Point mutations in a minibinder against a BclA C-terminal domain

The target was a BclA C-terminal domain-containing protein from Oscillospiraceae.

Target sequence: MEFDRNALSYGTDISHTAGSSDFTINQPGVYSVQFHGVLSPADSDSFPANIVTSLESDGSIVPGASVPYNFQSAGDSTPQSFSVPLVVSKAPTTLQVVPTGSGYQASAIALDITRLGDIPT

Starting minibinder sequence: SFLERLYDFVKDYLEEKLKGKLSDEQIEELKEDLKLLFKIMEKYPEYQKEEDAREDVEGFMYNMAANNPDYKISPEEAQKIAQQAVDEFEAAN

Predicted complex (target, then binder):
Amino acid sequence: MEFDRNALSYGTDISHTAGSSDFTINQPGVYSVQFHGVLSPADSDSFPANIVTSLESDGSIVPGASVPYNFQSAGDSTPQSFSVPLVVSKAPTTLQVVPTGSGYQASAIALDITRLGDIPT
Amino acid sequence: SFLERLYDFVKDYLEEKLKGKLSDEQIEELKEDLKLLFKIMEKYPEYQKEEDAREDVEGFMYNMAANNPDYKISPEEAQKIAQQAVDEFEAAN
Repeated sequence: MEFDRNALSYGTDISHTAGSSDFTINQPGVYSVQFHGVLSPADSDSFPANIVTSLESDGSIVPGASVPYNFQSAGDSTPQSFSVPLVVSKAPTTLQVVPTGSGYQASAIALDITRLGDIPT
Repeated sequence: SFLERLYDFVKDYLEEKLKGKLSDEQIEELKEDLKLLFKIMEKYPEYQKEEDAREDVEGFMYNMAANNPDYKISPEEAQKIAQQAVDEFEAAN
């Protein structure tokens, strides 16, 4: 999922280039990650059409950050959101929002990444 | 495989426990969504731990209920049913 804006920048800890799907975390730590957006079906002639939207960290899904939906018709749309804590143990780590299943279109999308602190020892 | 056995168990557990909370059609749709989740988890088996799979299933159920207000189940109740499903699976295996 490609984001047309630099979503949020908190100093140098998080970087993103507009139009990219990649959000790079440049400092280990504990983060809060929140997604919201509107999804619609694309290129589907068969309904219901299922989609699972996941947060991925370096190509692996983040546990607890997957949201299902079943599009009921070509005109369907759904607001989607999730919020998860994330432990980033190494830098750089790349985050992506990855829908799997049905073809889709996304609008009003934002990914909010906030550093909460250091990893407890 | 561990993930195949977990999927089969959780699928059957949820079908039983969600009757009356979701329609039969909604349960079948959820089972297809769960199947897709497990296919996603299988892409990286070297990174998956049992506790990660549990957290994925519990979070998936929470997010399902939170993002589908037409379902007659709270996000907290859906997550608890998922937790119970994985607890029962671990007790049996």

Nothing was tested at the bench, so all structures and effects on binding described here are computed predictions.

1. The first mutation was E29I, in the binder's second helix, where Glu29 lay against the target's Pro48 and Asn70 and hydrogen-bonded to its Gln72. Judged against the starting design, E29I was predicted to confer greatly diminished binding. The variant could not be placed reliably on the target. A purely hydrophobic side chain probably suited the amides of Asn70 and Gln72 poorly, and the starting design remained the current lead.

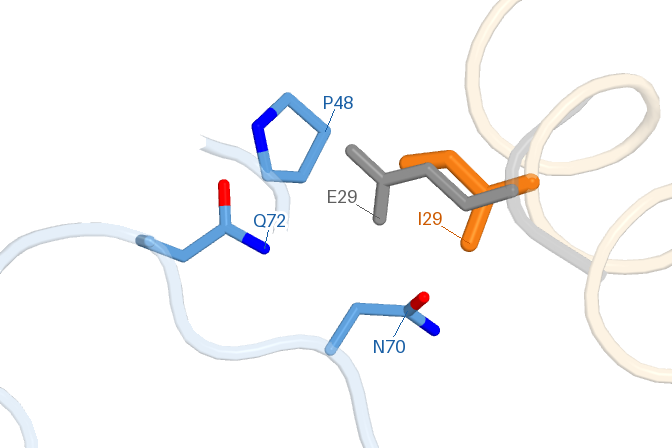
E29I near the target's Pro48, Asn70 and Gln72, with the old side chain in gray, the new one in orange and target residues in blue. These views use one predicted model apiece and draw its polar contacts as dashes; the text follows the consensus of the predictions, so the two can differ.

2. D52L replaced Asp52, a residue in the binder's third helix that rested on the target's Pro63. The modeled complex suggested that this mutation loosened binding severely relative to the current lead. No dependable binding arrangement emerged. Leucine might seem a natural partner for a proline ring, but this position may be exposed enough to prefer a small, charged group. The binder kept Asp52.

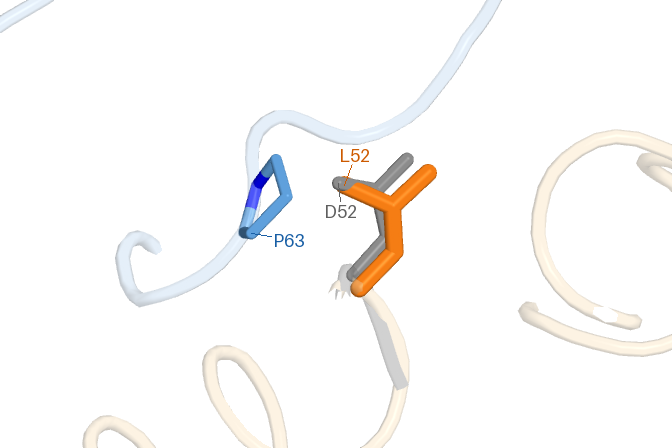
D52L beside the target's Pro63.

3. I40K changed Ile40, in the binder's second helix, which sat against the target's Val52, Ile61 and Thr100. With I40K in place, the target was predicted to be engaged better than by the current lead. Lys40 preserved those contacts and added hydrogen bonds to the backbone of the target's Val52 and Val98 and to its Ser54 and Thr100, although the binder's Asn67 lost touch with the target's Gln80. Lysine's hydrocarbon stem apparently did the work of isoleucine while its amino group reached polar atoms beyond. This variant became the current lead.

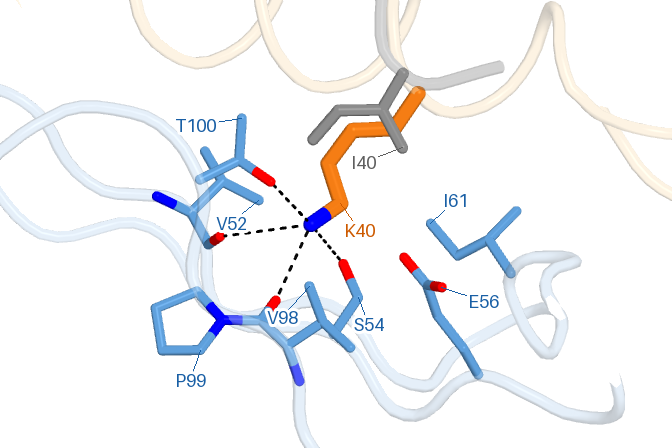
I40K among the target's Val52, Ser54, Glu56, Ile61, Val98 and Thr100.

4. L37I altered Leu37, on the same binder helix, which only grazed the target's Ile61 and Ser66. Compared with the current lead, the mutation was computed to weaken binding sharply. Ile37 lay against the target's Val52 and Ser66, so the contacts did not explain the loss. Isoleucine branches close to the backbone and may have fitted the helix or the binder's core less well than its isomer. Leu37 was retained.

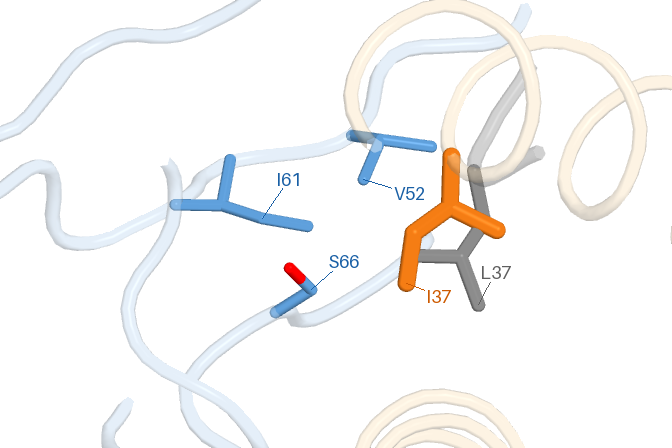
L37I with the target's Val52, Ile61 and Ser66.

5. K40E reversed the charge of the binder's Lys40, which lay across the target's Val52, Ile61 and Thr100 and donated hydrogen bonds to nearby backbone and hydroxyl groups. Modeling suggested a far looser hold on the target than the current lead had. The variant found no convincing position on the target. Glutamate cannot donate hydrogen bonds to backbone carbonyls, and it would probably be repelled by the target's neighboring Glu56. Lys40 stayed.

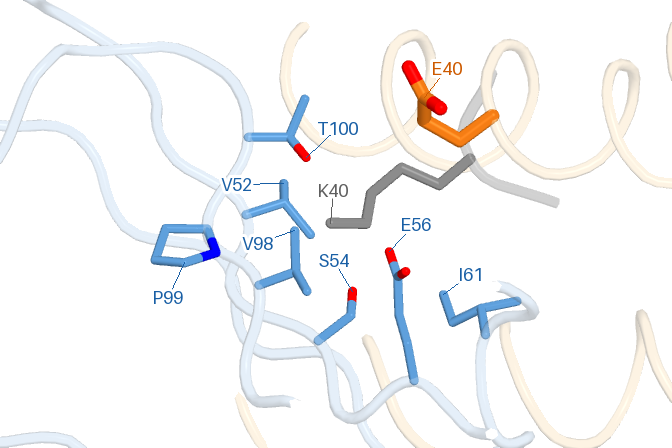
K40E, with the variant superimposed on the earlier design's pose, near the target's Val52, Ser54, Glu56, Ile61, Val98 and Thr100.

6. Q79K fell in the binder's fourth helix, where Gln79 had no persistent contact with the target. With this mutation, the target was expected to be bound better than by the current lead. Lys79 made no lasting contact either, leaving the gain without a direct structural explanation. An effect on the binder's own fold, or a slightly less negative charge facing an acidic target, was conceivable. The variant, carrying I40K and Q79K, became the current lead.

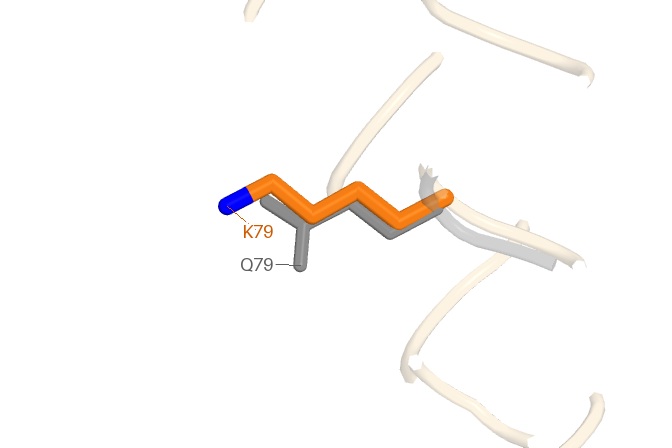
Q79K, with no target residue close enough to be shown.

7. D33M replaced Asp33, in the binder's second helix, which hydrogen-bonded to the target's Asn50 and Asn70 and touched its Pro68. Judged against the current lead, D33M conferred much poorer predicted binding. Met33 spread over the target's Asn50, Pro68, Tyr69 and Asn70 but formed no hydrogen bonds. Other contacts shifted too: the binder's Glu29 left the target's Pro48, and its Leu36 traded the target's Thr100 for Gly101. Broader contact seemingly could not make up for depriving the asparagines of a polar partner, and Asp33 was kept.

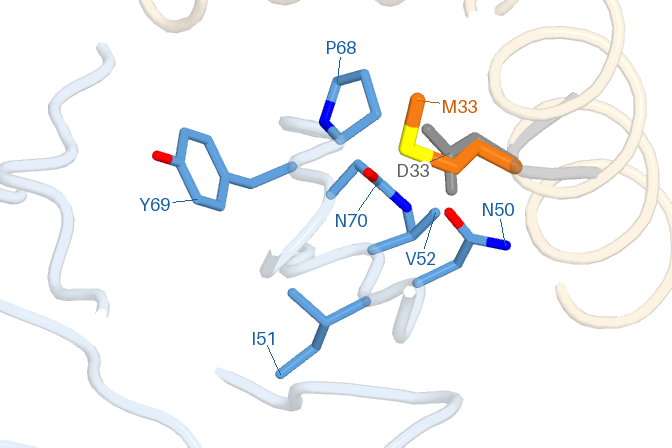
D33M alongside the target's Asn50, Pro68, Tyr69 and Asn70.

8. F60M exchanged Phe60, in the binder's third helix, whose ring lay on the target's Pro68. The modeled complex suggested that binding became much looser than in the current lead. Met60 still reached that proline, but the binder's Asp33 lost its hydrogen bond to the target's Asn50, and its Lys40 lost a salt bridge that the current lead made with the target's Glu56. Aromatic rings stack well on proline, and a flexible chain may have held the partners less precisely. Phe60 remained.

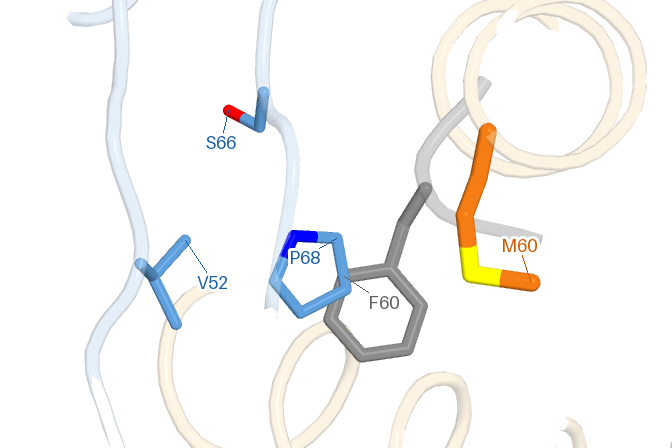
F60M near the target's Val52, Ser66 and Pro68.

9. Y44Q changed Tyr44, in the loop after the binder's second helix, which leaned on the target's Ser60 and Ile61. With Y44Q in place, predicted engagement of the target surpassed that of the current lead. Gln44 stayed against Ile61 and hydrogen-bonded to its backbone. The binder also gained hydrogen bonds from Gln48 to the target's Ser60 and from Asn68 to the backbone of the target's Pro68, while its Asp56 lost one to the backbone of the target's Gly64. A slim amide probably matched this loop's exposed backbone better than a bulky ring did. Y44Q joined I40K and Q79K in the current lead.

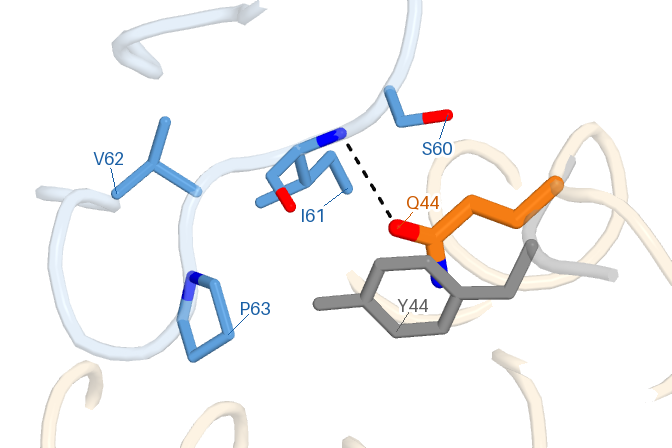
Y44Q next to the target's Ser60, Ile61, Val62 and Pro63.

10. D56W put tryptophan in place of Asp56, in the binder's third helix, which only brushed the target's loop from Ile61 to Gly64. Relative to the current lead, it was predicted to confer drastically reduced binding. No trustworthy complex was obtained. Light contact need not mean spare room, and the large indole may have crowded the loop. The binder kept Asp56.

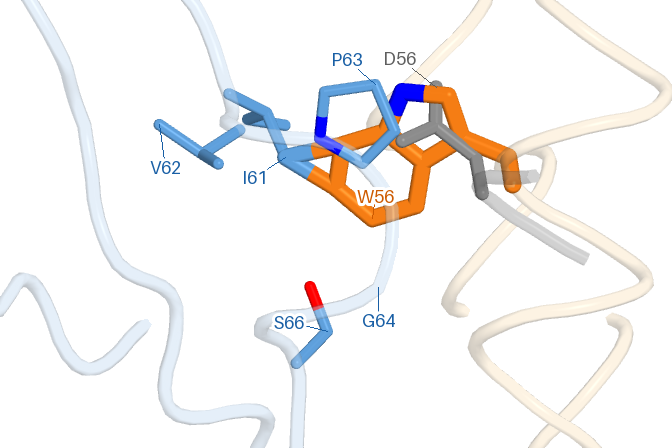
D56W facing the target's Ile61, Val62, Pro63, Gly64 and Ser66.

11. M41F replaced Met41, in the binder's second helix, which made only glancing contact with the target's Ile61. The model suggested that this mutation loosened binding compared with the current lead. Phe41 settled against Ile61, and the binder's Lys40 and Asp56 gained contact with the target's Ser54 and Pro63, respectively. However, the binder's Asp52 left that proline, and its Gln48 and Asn68 lost their hydrogen bonds to the target. The rigid ring may have nudged the binder out of its preferred seating, and Met41 was retained.

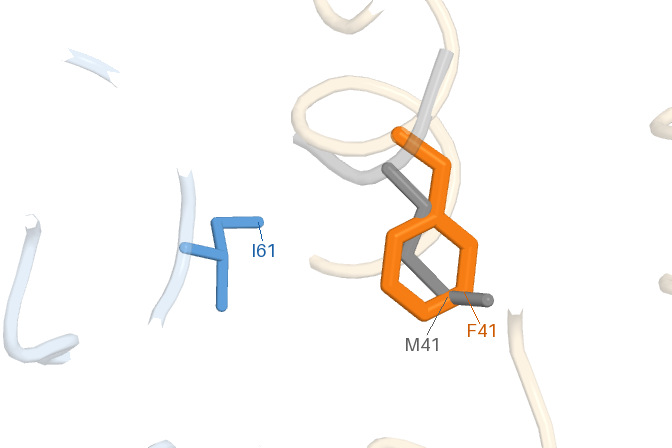
M41F beside the target's Ile61.

12. K40P substituted proline for the binder's Lys40, which now touched the target's Val52, Ile61 and Thr100, paired with its Glu56, and hydrogen-bonded to its Thr100 and Val98 backbone. With K40P in place, the target was predicted to be engaged far less well than by the current lead. Pro40 touched only Ile61, and the binder's Glu32 and Asp33 both lost their hydrogen bonds to the target's Asn50. Proline lacked lysine's reach and charge, and probably distorted the helix as well. Lys40 was kept.

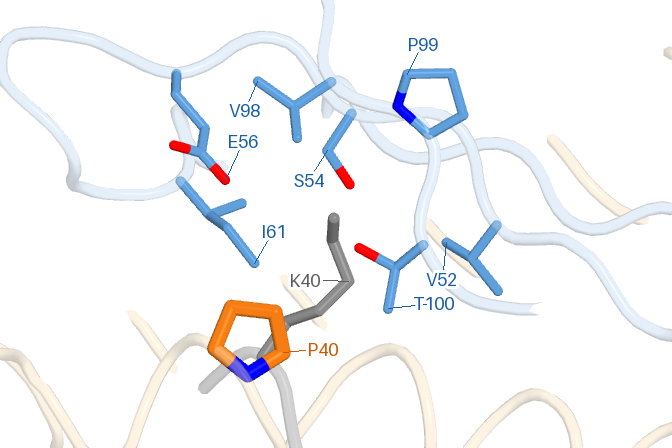
K40P amid the target's Val52, Ser54, Glu56, Ile61, Val98 and Thr100.

13. M64H altered Met64, in the binder's third helix, which rested on the target's Pro68. Judged against the current lead, M64H conferred diminished binding in the prediction. His64 maintained that contact, but the binder's Asn68 lost both its hydrogen bond to the Pro68 backbone and its contact with the target's Tyr69. The stiffer, more polar imidazole probably conformed to this surface less well than methionine, so Met64 stayed.

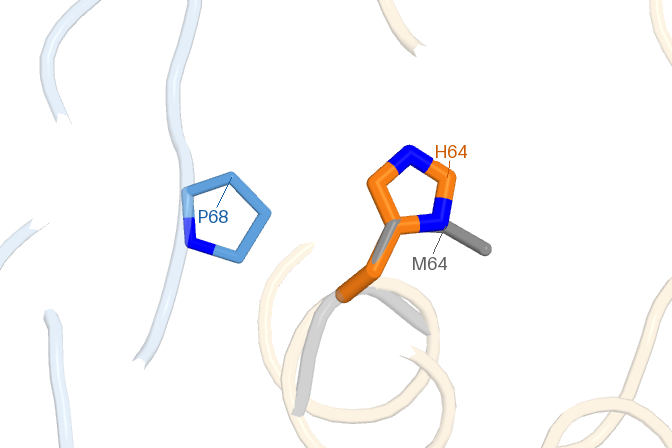
M64H next to the target's Pro68.

14. F60I placed a branched aliphatic side chain where the binder's Phe60 met the target's Pro68. The modeled complex pointed to weaker binding than in the current lead, although the drop was milder than F60M had produced. Ile60 touched the target's Val52 and Ser66 as well as Pro68. Hydrogen bonds were gained at the binder's Lys40 and Asp56 and lost at its Asn68, and Lys40 slipped off the target's Val52. Together, these substitutions implied that the flat ring mattered beyond its hydrophobicity. Phe60 was retained.

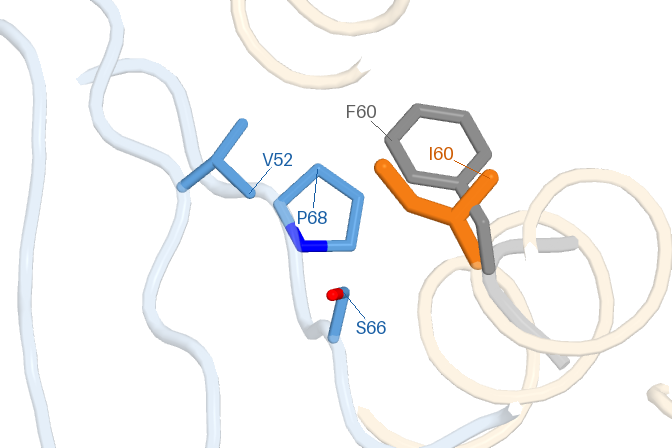
F60I with the target's Val52, Ser66 and Pro68.

15. Q48A shortened Gln48, in the binder's third helix, which hydrogen-bonded to the target's Ser60. With Q48A in place, the target was expected to be engaged about as well as by the current lead. Ala48 had no consistent target contact. The bond to Ser60 therefore seemed dispensable, perhaps because water could satisfy the serine equally well. The mutation was not carried forward.

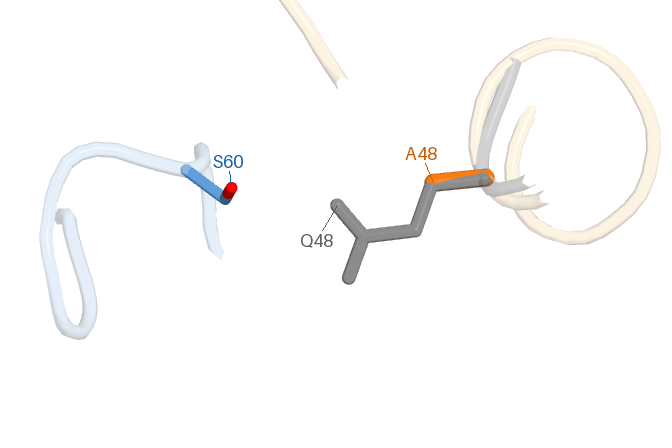
Q48A near the target's Ser60.

16. E29D trimmed a methylene from the binder's Glu29, which touched the target's Pro48 and Asn70 and hydrogen-bonded to its Gln72. Compared with the current lead, E29D conferred essentially no change in predicted binding. Asp29 kept the contacts with Pro48 and Asn70 but not the hydrogen bond, and the binder's Leu36 picked up the target's Gly101. Considered alongside E29I, this suggested that an acidic, or at least polar, side chain mattered more than the bond to Gln72. The current lead kept Glu29.

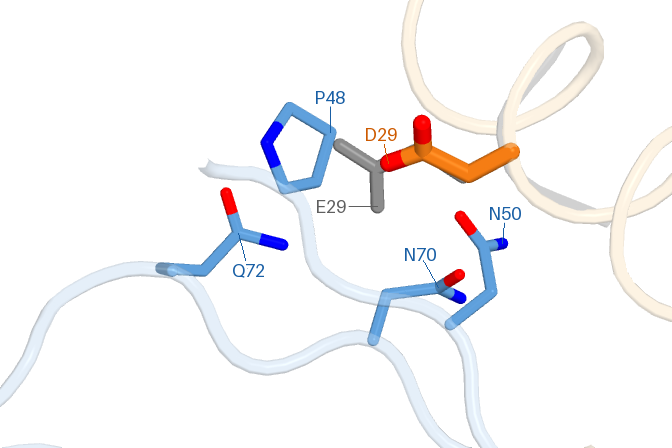
E29D among the target's Pro48, Asn50, Asn70 and Gln72.

The best design overall combined I40K, Y44Q and Q79K. It was predicted to bind far better than the starting design, and its interface was modeled with confidence.

Final minibinder sequence: SFLERLYDFVKDYLEEKLKGKLSDEQIEELKEDLKLLFKKMEKQPEYQKEEDAREDVEGFMYNMAANNPDYKISPEEAKKIAQQAVDEFEAAN

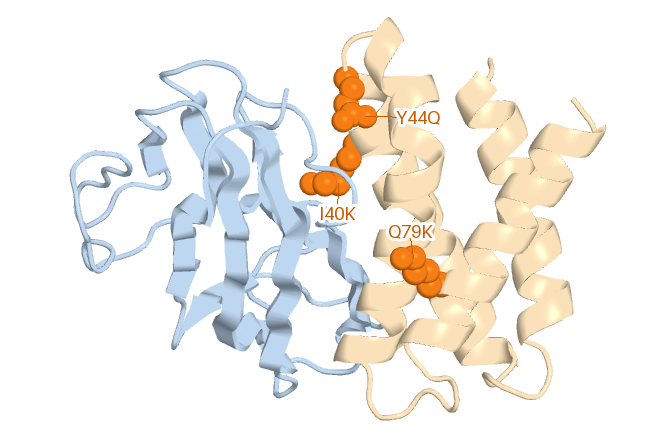
The whole final complex, with the target in pale blue, the binder in pale orange and the side chains that differ from the start as orange spheres.

The predictions favored a binder whose second and third helices supplied both hydrophobic cover and well-placed polar groups. On the second helix, they favored an acid at binder position 29 and aspartate at 33, facing the target's Asn50 and Asn70 region. At binder position 40 they favored lysine, long enough to cross the target's Val52 and Ile61 and reach its Glu56, Thr100 and Val98 backbone. Just beyond, glutamine at 44 suited the backbone of the target's Ile61.

On the third helix, the preferred cover for the target's Pro68 was the aromatic Phe60 with the flexible Met64, while the small, acidic Asp52 and Asp56 were favored near the target's Pro63 loop. The binder's Leu36, Glu55, Asn63, Asn67 and Asn68 also contributed contacts but were never varied. Binder position 48 tolerated alanine, and lysine was favored at 79 despite lying outside the interface.

The predictions argued against hydrophobic replacements for the binder's acids at 29, 33, 52 and 56, against glutamate or proline at 40, and against isoleucine at 37, phenylalanine at 41 or histidine at 64. Touching more of the target was no guarantee of better predicted binding, and matching each patch's shape and polarity appeared to count for more.